Q: The target here is a peptidase C39-like domain-containing protein from Actinomycetes, possibly one domain of a longer chain. The binder is a 90-residue minibinder. These are the two starting sequences.

Target: MSIQWQDNGYTFYGKESLPLTARMQDPGSMECWAFCLGAVAGLPWSTVATHTALGDLTHGQNTANTNLLVERLNQLPGGPTLRLPARWYSPDWDGNKLRQMFPAAVAIDHHFVVALAIGKALGQPDAVRYWDPADAQIHTVTVDRFRQDFNPEFSVTRV

Starting binder: GQRLRDEEARLRSHMKILRPLFKALDGGPSTEQALALAAVYAKTDPVNADLAREIYEALASGKEPPYSVLSYVQNRVRAALHEVYRRMDQ

Here is the predicted structure of the unmutated complex.
């Protein structure tokens, strides 16, 4: 079910917060992918890291390697079902689509974040609300700033 | 104001150098390209000149570059840029 709320002139579609199991990664660590996939999957980051057997994804990660991670996580007995890497955002997505696409583990430049929601406001660029494991903070920026500064490439979502 | 816009531009220039530097270091086109980008980054941010030297020394010796340090710097620049945006939008 989608969650919808008003904040700072935007109507946000998605999730307002992360599951309680999310925590800040250690400073300088390369574990952002495990924290973000874990937050989306409802799994501890250590479980994600253990069961994927892949190294740190911050070094030139491509869609094929992330497909393998998702396939391995989907093999966990009783575990989540994750969608394969896909487009993280379209301005044409409606509330029903946005409900399905968030929360999303989004690959950006040598990092992962969890996109929580897209905000829409008449006459304004869309906004993205996301959680960054590097500081354990929720941030909101316009999609244009997010795209310009961080180069988001794809997302992983849960069915 | 103008101070926030100047800070935004400064922080954005760091991201424009860090992005291709990471790509080059991650098994990108060549060691020469990575060294050239590291030299540009060192001139852009004197505080990080030691990082640029570490990258140069690692590449010249065939050792693994300090990816965790570089990732930390990039994360700090990202956080600073978010703070500037938050303040500009108030």
């Amino acid at each position: 079910m989608s969650i919808q709320w008003q904040d700072n002139g935007y109507t946000f579609y998605g999730k307002e917060s992360l599951p309680l199991t999310a925590r800040m990664q250690d400073p300088g660590s390369m574990e952002c992918w495990a924290f973000c996939l874990g937050a989306v999957a409802g799994l501890p980051w250590s479980t994600v890291a253990t069961h994927t057997a892949l190294g740190d994804l911050t070094h030139g990660q491509n869609t094929a390697n992330t497909n393998l991670l998702v396939e391995r996580l989907n093999q966990l007995p009783g575990g989540p079902t994750l969608r394969l890497p896909a487009r993280w955002y379209s301005p044409d997505w409606d509330g029903n689509k946005l409900r399905q696409m968030f929360p999303a583990a989004v690959a950006i430049d040598h990092h992962f974040v969890v996109a929580l929601a897209i905000g829409k406001a008449l006459g304004q660029p869309d906004a993205v609300r996301y959680w960054d494991p590097a500081d354990a903070q929720i941030h909101t920026v316009t999609v244009d700033r997010f795209r310009q500064d961080f180069n988001p490439e794809f997302s992983v979502t849960r069915v | 104001g103008q101070r926030l816009r100047d800070e935004e531009a400064r922080l954005r220039s760091h991201m424009k150098i860090l992005r291709p530097l990471f790509k080059a270091l991650d098994g990108g086109p060549s060691t020469e390209q990575a060294l050239a980008l590291a030299a540009v980054y060192a001139k852009t941010d004197p505080v990080n000149a030691d990082l640029a030297r570490e990258i140069y020394e690692a590449l010249a010796s065939g050792k693994e570059p300090p990816y965790s340090v570089l990732s930390y710097v990039q994360n700090r620049v990202r956080a600073a840029l978010h703070e500037v945006y938050r303040r500009m939008d108030q």

What does the target's site look like, and how does the starting binder sit on it?

A: The site mixes charge with aromatic surface. A target helix presents Arg145, Gln148, Asp149 and Phe150; neighbouring strands carry Ile108, His111, Tyr130, Asp132, His139 and Val141; loops add residues such as Met30, His59, Asp109 and His110. The binder covers this with helices 1 and 4. From helix 1, Arg12 and Arg19 form salt bridges with Asp149 and Asp109. From helix 4, Arg78 pairs with Asp132, His82 hydrogen-bonds to Tyr130, and Tyr85 lies against Val141, Arg145 and Asp149. Everything said here about structure and binding is computed; none of it has been measured at the bench.

Q: Trial 1 is methionine 88 to tyrosine, near the end of helix 4. In which direction is affinity for the target predicted to shift?

A: Downward; predicted affinity drops, and the parent sequence stays. Met88 only grazes the target's Arg145. With Tyr88 the model finds no dependable placement, so no new contacts can be read. A bulky aromatic may fit poorly at this edge, but that is only an inference.

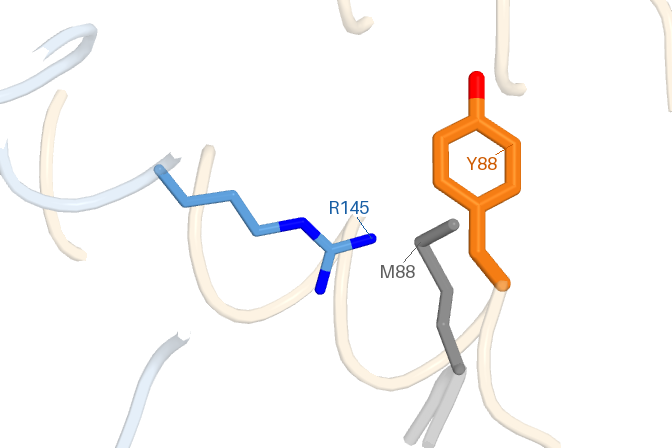
Methionine 88 (gray) to tyrosine (orange), beside the target's Arg145 (blue). Here and below, any dashes link polar atoms that lie close in one sampled model; the discussion ignores those that don't recur across predictions.

Q: Trial 2 is alanine 79 to valine, also in helix 4. Would this variant be preferred over the parent sequence?

A: No; neither is predicted to bind better, so the parent sequence stays. Ala79 has no lasting contact with the target, while Val79 reaches the target's Asp135. Elsewhere, Arg78 gains a hydrogen bond to the backbone of Asp109 but loses its salt bridge with Asp132, and Arg12 loses its contact with Gln148. Gains and losses plausibly offset each other.

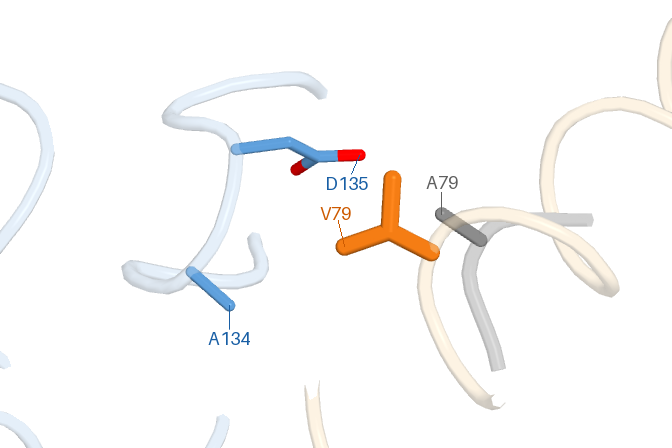
Alanine 79 to valine, with the target's Ala134 and Asp135.

Q: Trial 3 is methionine 15 to aspartate, in helix 1. Where does it stand relative to the parent sequence?

A: Behind it, by prediction; the parent sequence stays. Met15 lightly touches the target's Asp149 and Phe150. The aspartate variant has no trustworthy modelled pose. The likely trouble is a negative charge placed near Asp149, which is also negative, and near a greasy ring.

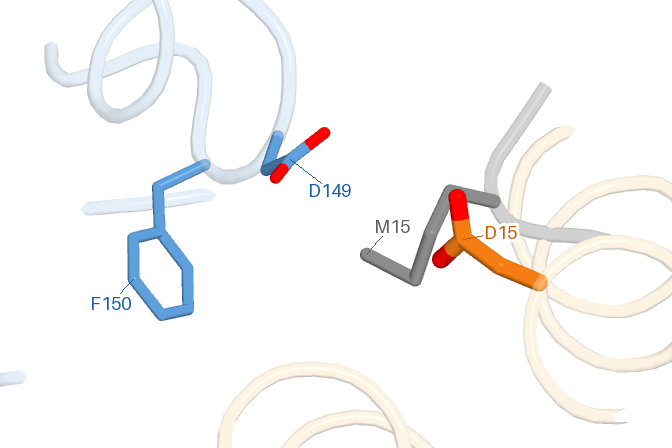
Methionine 15 to aspartate, with the target's Asp149 and Phe150.

Q: Trial 4 is arginine 78 to glutamine, in the middle of helix 4. Which is predicted to bind more strongly?

A: The parent sequence, so it is kept. Arg78 lies against the target's His111 and Phe150 and forms a salt bridge with Asp132. Glutamine is polar but uncharged, so it cannot supply that salt bridge, which probably matters here. The variant's own pose is too uncertain to show what Gln78 does instead.

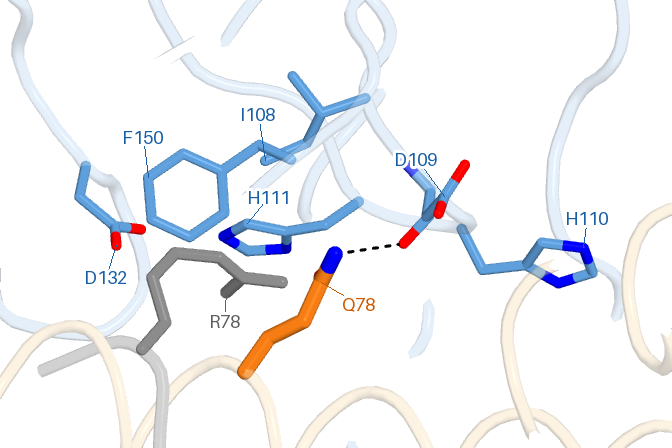
Arginine 78 to glutamine, with the target's Ile108, Asp109, His110, His111, Asp132 and Phe150.

Q: Trial 5 is tyrosine 85 to leucine, further along helix 4. Would it disrupt binding?

A: Yes, binding is predicted to weaken, and the parent sequence stays. Tyr85 contacts the target's Val141, Arg145 and Asp149, with a hydrogen bond to Asp149. Leucine is greasy but has neither an aromatic ring nor a polar group, a plausible reason for the loss. Its placement is not modelled with confidence.

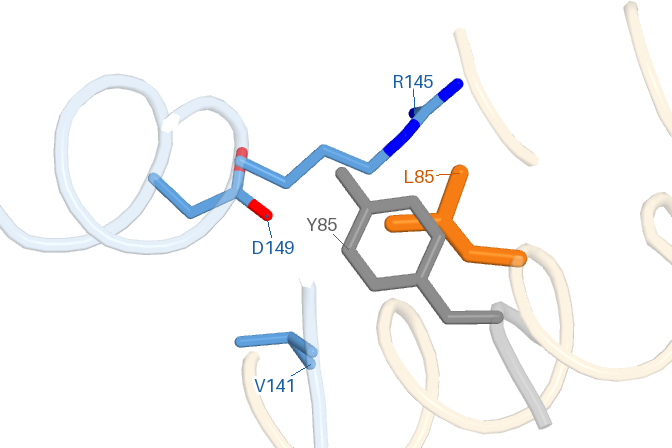
Tyrosine 85 to leucine, with the target's Val141, Arg145 and Asp149.

Q: Trial 6 returns to position 78, with arginine 78 to serine. Would that give a better binder than the parent sequence?

A: No, a worse one is expected; the parent sequence stays. Serine is short as well as uncharged, so it can replace neither the salt bridge with the target's Asp132 nor, probably, the contacts with His111 and Phe150. Again the model offers no reliable pose for the variant.

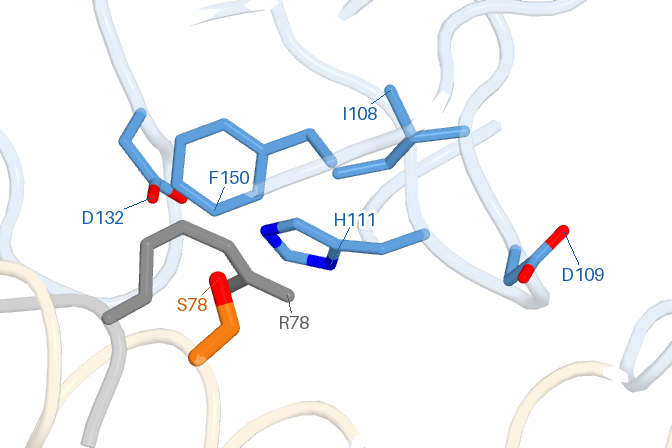
Arginine 78 to serine, with the target's Ile108, Asp109, His111, Asp132 and Phe150.

Q: Trial 7 is arginine 12 to glutamate, in helix 1. Which way should affinity move?

A: Downward, according to the predictions, and the parent sequence stays. Arg12 rests on the target's Gln148 and forms a salt bridge with Asp149. Glutamate reverses the charge, so attraction to Asp149 would likely become repulsion. No confident placement emerges for Glu12.

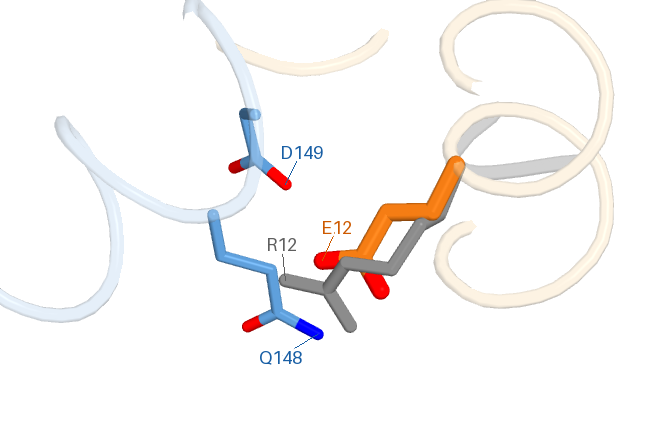
Arginine 12 to glutamate, laid onto the earlier design's pose, with the target's Gln148 and Asp149.

Q: Trial 8 is tyrosine 85 to lysine. Would this variant be preferred over the parent sequence?

A: No, the parent sequence is predicted to bind better and is kept. Lysine could in principle attract the target's Asp149, but it gives up the aromatic ring and brings positive charge near Arg145. Those are likely costs, though the variant's pose is too unsure to confirm them.

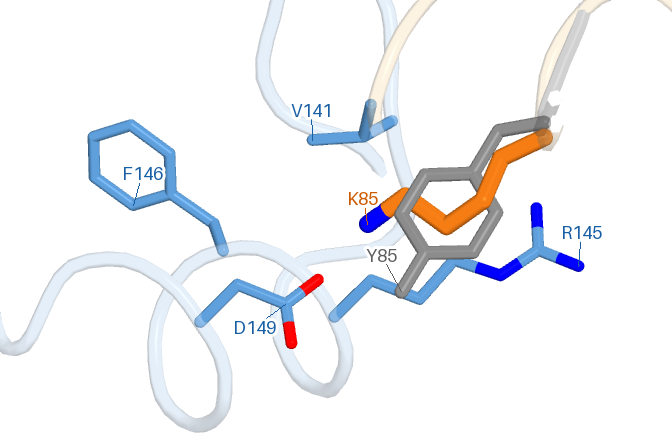
Tyrosine 85 to lysine, laid onto the earlier design's pose, with the target's Val141, Arg145, Phe146 and Asp149.

Q: Trial 9 is leucine 81 to isoleucine, one turn before position 85. Where does it stand against the parent sequence?

A: Behind it, in the predictions, so the parent sequence stays. Leu81 touches the target's Asp149. Isoleucine is equally greasy and the same size, differing only in where it branches, and its pose is unresolved. The contacts do not explain why so small a change should cost binding.

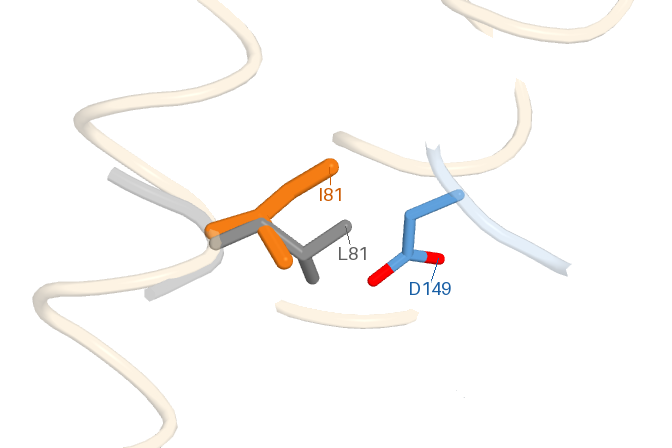
Leucine 81 to isoleucine, with the target's Asp149.

Q: Trial 10 is tyrosine 85 to arginine. How do the two rank?

A: The parent sequence is predicted to bind more strongly, and it stays. As with lysine, the ring is gone and a positive charge arrives near the target's Arg145, which probably outweighs any attraction to Asp149. Here too, the model does not settle on a pose.

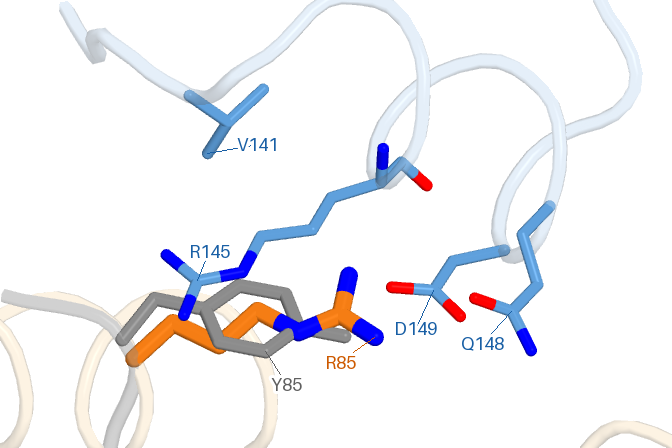
Tyrosine 85 to arginine, laid onto the earlier design's pose, with the target's Val141, Arg145, Gln148 and Asp149.

Q: Trial 11 is tyrosine 85 to tryptophan. Would this substitution disrupt binding?

A: No, it is predicted to enhance binding by a large margin, and it becomes part of the parent sequence. Trp85 keeps the contacts with the target's Val141, Arg145 and Asp149 and adds Phe150, while the hydrogen bond to Asp149 disappears. The larger aromatic surface likely more than repays that loss. It also fits the earlier results at this position, where every variant without a ring fared worse.

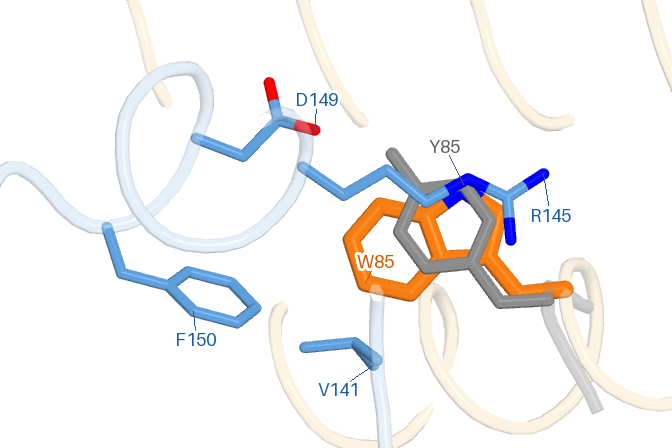
Tyrosine 85 to tryptophan, with the target's Val141, Arg145, Asp149 and Phe150.

Q: Trial 12 is tyrosine 72 to alanine, on the parent sequence that now carries Trp85. Would it make a better binder?

A: No, a worse one is predicted, and the parent sequence stays. Tyr72 makes only light contact with the target's Pro27 and Gly28, and Ala72 makes no lasting contact. Nearby, Asn75 loses Ala134 and Arg78 loses Ile108, while Tyr67 gains Met30. Removing the large side chain probably costs some surface contact that the gain does not restore.

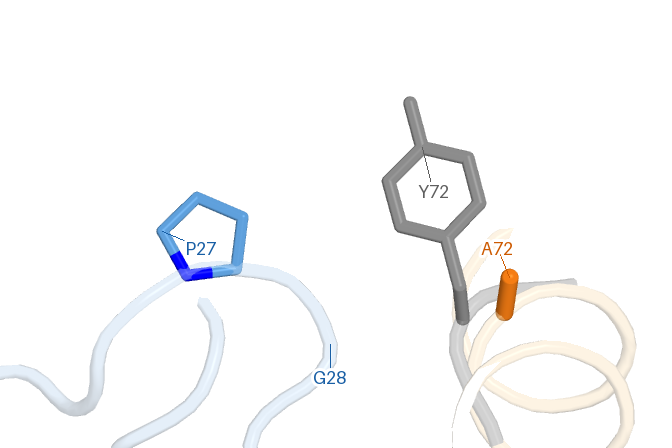
Tyrosine 72 to alanine, with the target's Pro27 and Gly28.

Q: Trial 13 repeats arginine 78 to glutamine, now beside Trp85. In which direction does predicted affinity go?

A: Sharply downward; the parent sequence stays. In this parent, Arg78 touches the target's Ile108, His111 and Phe150, hydrogen-bonds to His111 and keeps its salt bridge with Asp132. Losing the positive charge is again the likeliest cause, although Gln78 has no dependable pose.

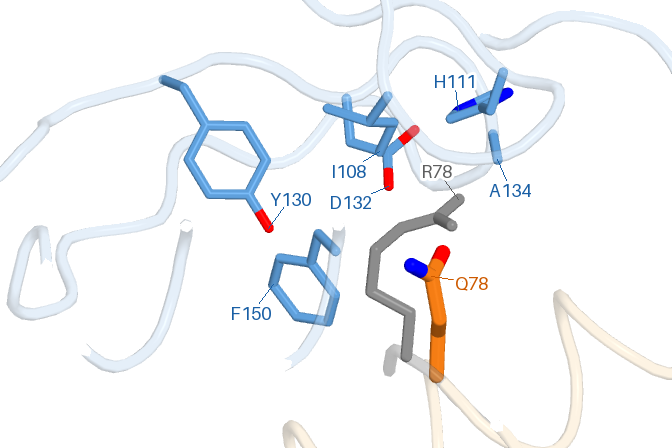
Arginine 78 to glutamine in the Trp85 parent, laid onto the earlier design's pose, with the target's Ile108, His111, Tyr130, Asp132, Ala134 and Phe150.

Q: Trial 14 is methionine 88 to glutamate. Would it be preferred over the parent sequence?

A: Yes, it is predicted to bind better, and it is carried forward. Met88 barely meets the target's Arg145, whereas Glu88 forms a salt bridge with it. Opposite charges are the natural explanation. Other contacts shift too: Arg12 gains a hydrogen bond to Gln148, Tyr67 reaches Met30, Ser68 hydrogen-bonds to the backbone of Gly28, and Arg78 loses Ile108.

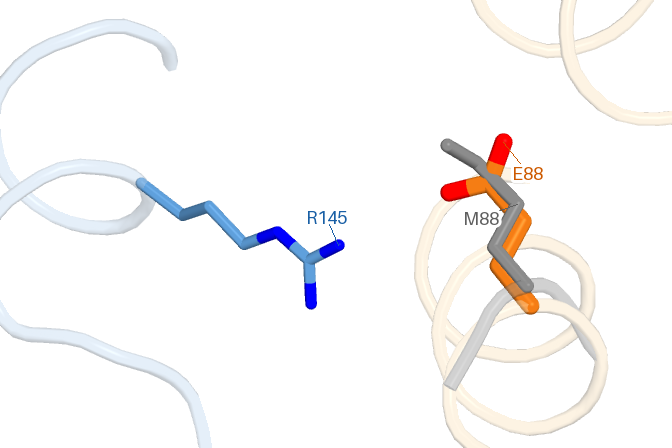
Methionine 88 to glutamate, with the target's Arg145.

Q: Trial 15 is arginine 12 to lysine, with Trp85 and Glu88 in place. Where does it stand?

A: Ahead of the parent sequence, by prediction, so Lys12 is carried forward. Lysine keeps the positive charge and the salt bridge with the target's Asp149, but gives up Arg12's contact and hydrogen bond with Gln148. Retaining the charge fits with glutamate failing here, yet the contacts do not show why lysine should surpass arginine.

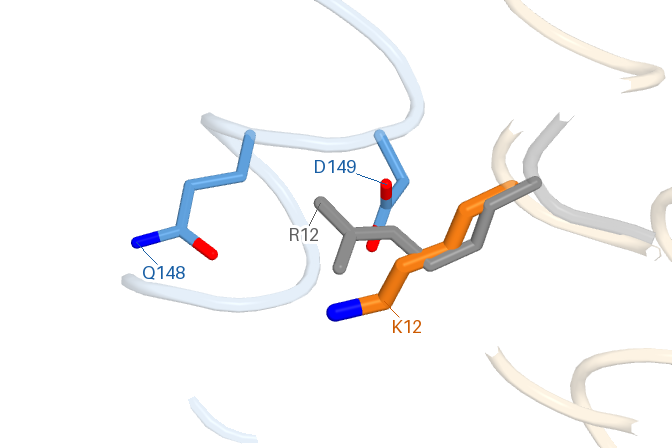
Arginine 12 to lysine, with the target's Gln148 and Asp149.

Q: Trial 16 is tyrosine 67 to phenylalanine, at the start of helix 4. Which ranks higher?

A: Neither; predicted binding looks equivalent, and the parent sequence stays. Tyr67 touches the target's Met30 and His59, while Phe67 keeps only His59. Leu81 also loses its contact with Asp149. Phenylalanine retains the ring and lacks only the hydroxyl, which therefore seems to matter little.

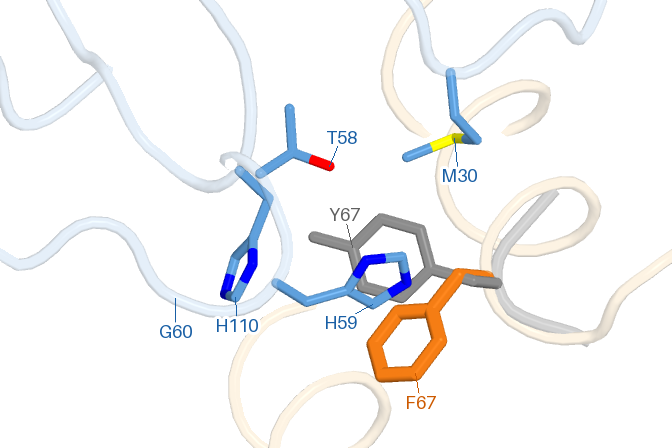
Tyrosine 67 to phenylalanine, with the target's Met30, Thr58, His59, Gly60 and His110.

Q: Trial 17 is arginine 78 to glutamine once more, now with Lys12, Glu88 and Trp85 present. Would it disrupt binding?

A: Yes, severely, according to the predictions, and the parent sequence stays. Arg78 still hydrogen-bonds to the target's His111, touches Phe150 and pairs with Asp132. The improvements elsewhere do not appear to make up for losing its charge, though the variant's pose is again unresolved.

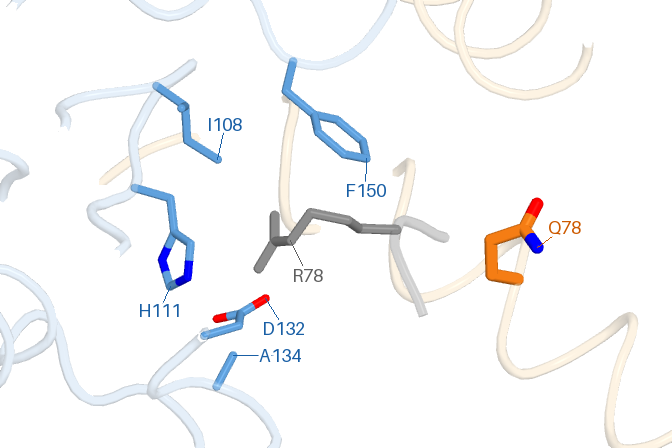
Arginine 78 to glutamine in the Lys12, Glu88 and Trp85 parent, laid onto the earlier design's pose, with the target's Ile108, His111, Asp132, Ala134 and Phe150.

Q: Which design is the overall best, then?

A: The parent sequence with Lys12, Trp85 and Glu88. It is predicted to bind far better than the starting binder, and its modelled interface is confident.

Final binder: GQRLRDEEARLKSHMKILRPLFKALDGGPSTEQALALAAVYAKTDPVNADLAREIYEALASGKEPPYSVLSYVQNRVRAALHEVWRREDQ

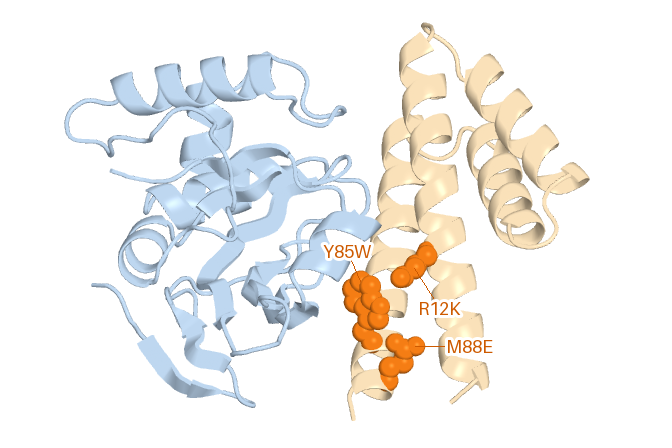
The whole final complex, target in pale blue and binder in pale orange, with the side chains that differ from the start shown as orange spheres.

Q: What does this target want from a binder?

A: The predictions favor a charge-matched frame around an aromatic centre. Position 78 is the clearest demand: keep arginine, facing the target's Asp132, His111 and Phe150. Glutamine falls short in three different parents, and serine falls short in the one where it was tried.

Position 85 calls for a broad aromatic side chain against Val141, Arg145, Asp149 and Phe150. Tryptophan is favored over tyrosine, while leucine, lysine and arginine are disfavored.

At position 12, facing Asp149, a positive charge suits and a negative one does not; lysine has the predicted edge over arginine, for reasons that remain unclear. At position 88, facing Arg145, glutamate is favored and tyrosine is not, though the two were tried in different parents.

Position 15, near Asp149 and Phe150, is better left as methionine than made acidic. Leucine is preferred to isoleucine at 81, without a clear reason, and tyrosine to alanine at 72. There is more freedom at 67, where phenylalanine matches tyrosine, and at 79, where valine matches alanine.

Above all, avoid placing negative charge near Asp149 or removing the positive charge that faces Asp132. Binder residues Arg19 and His82 also make contacts in the final model, with Asp109 and with Tyr130, His139 and Phe150, but no substitution tests how much they matter.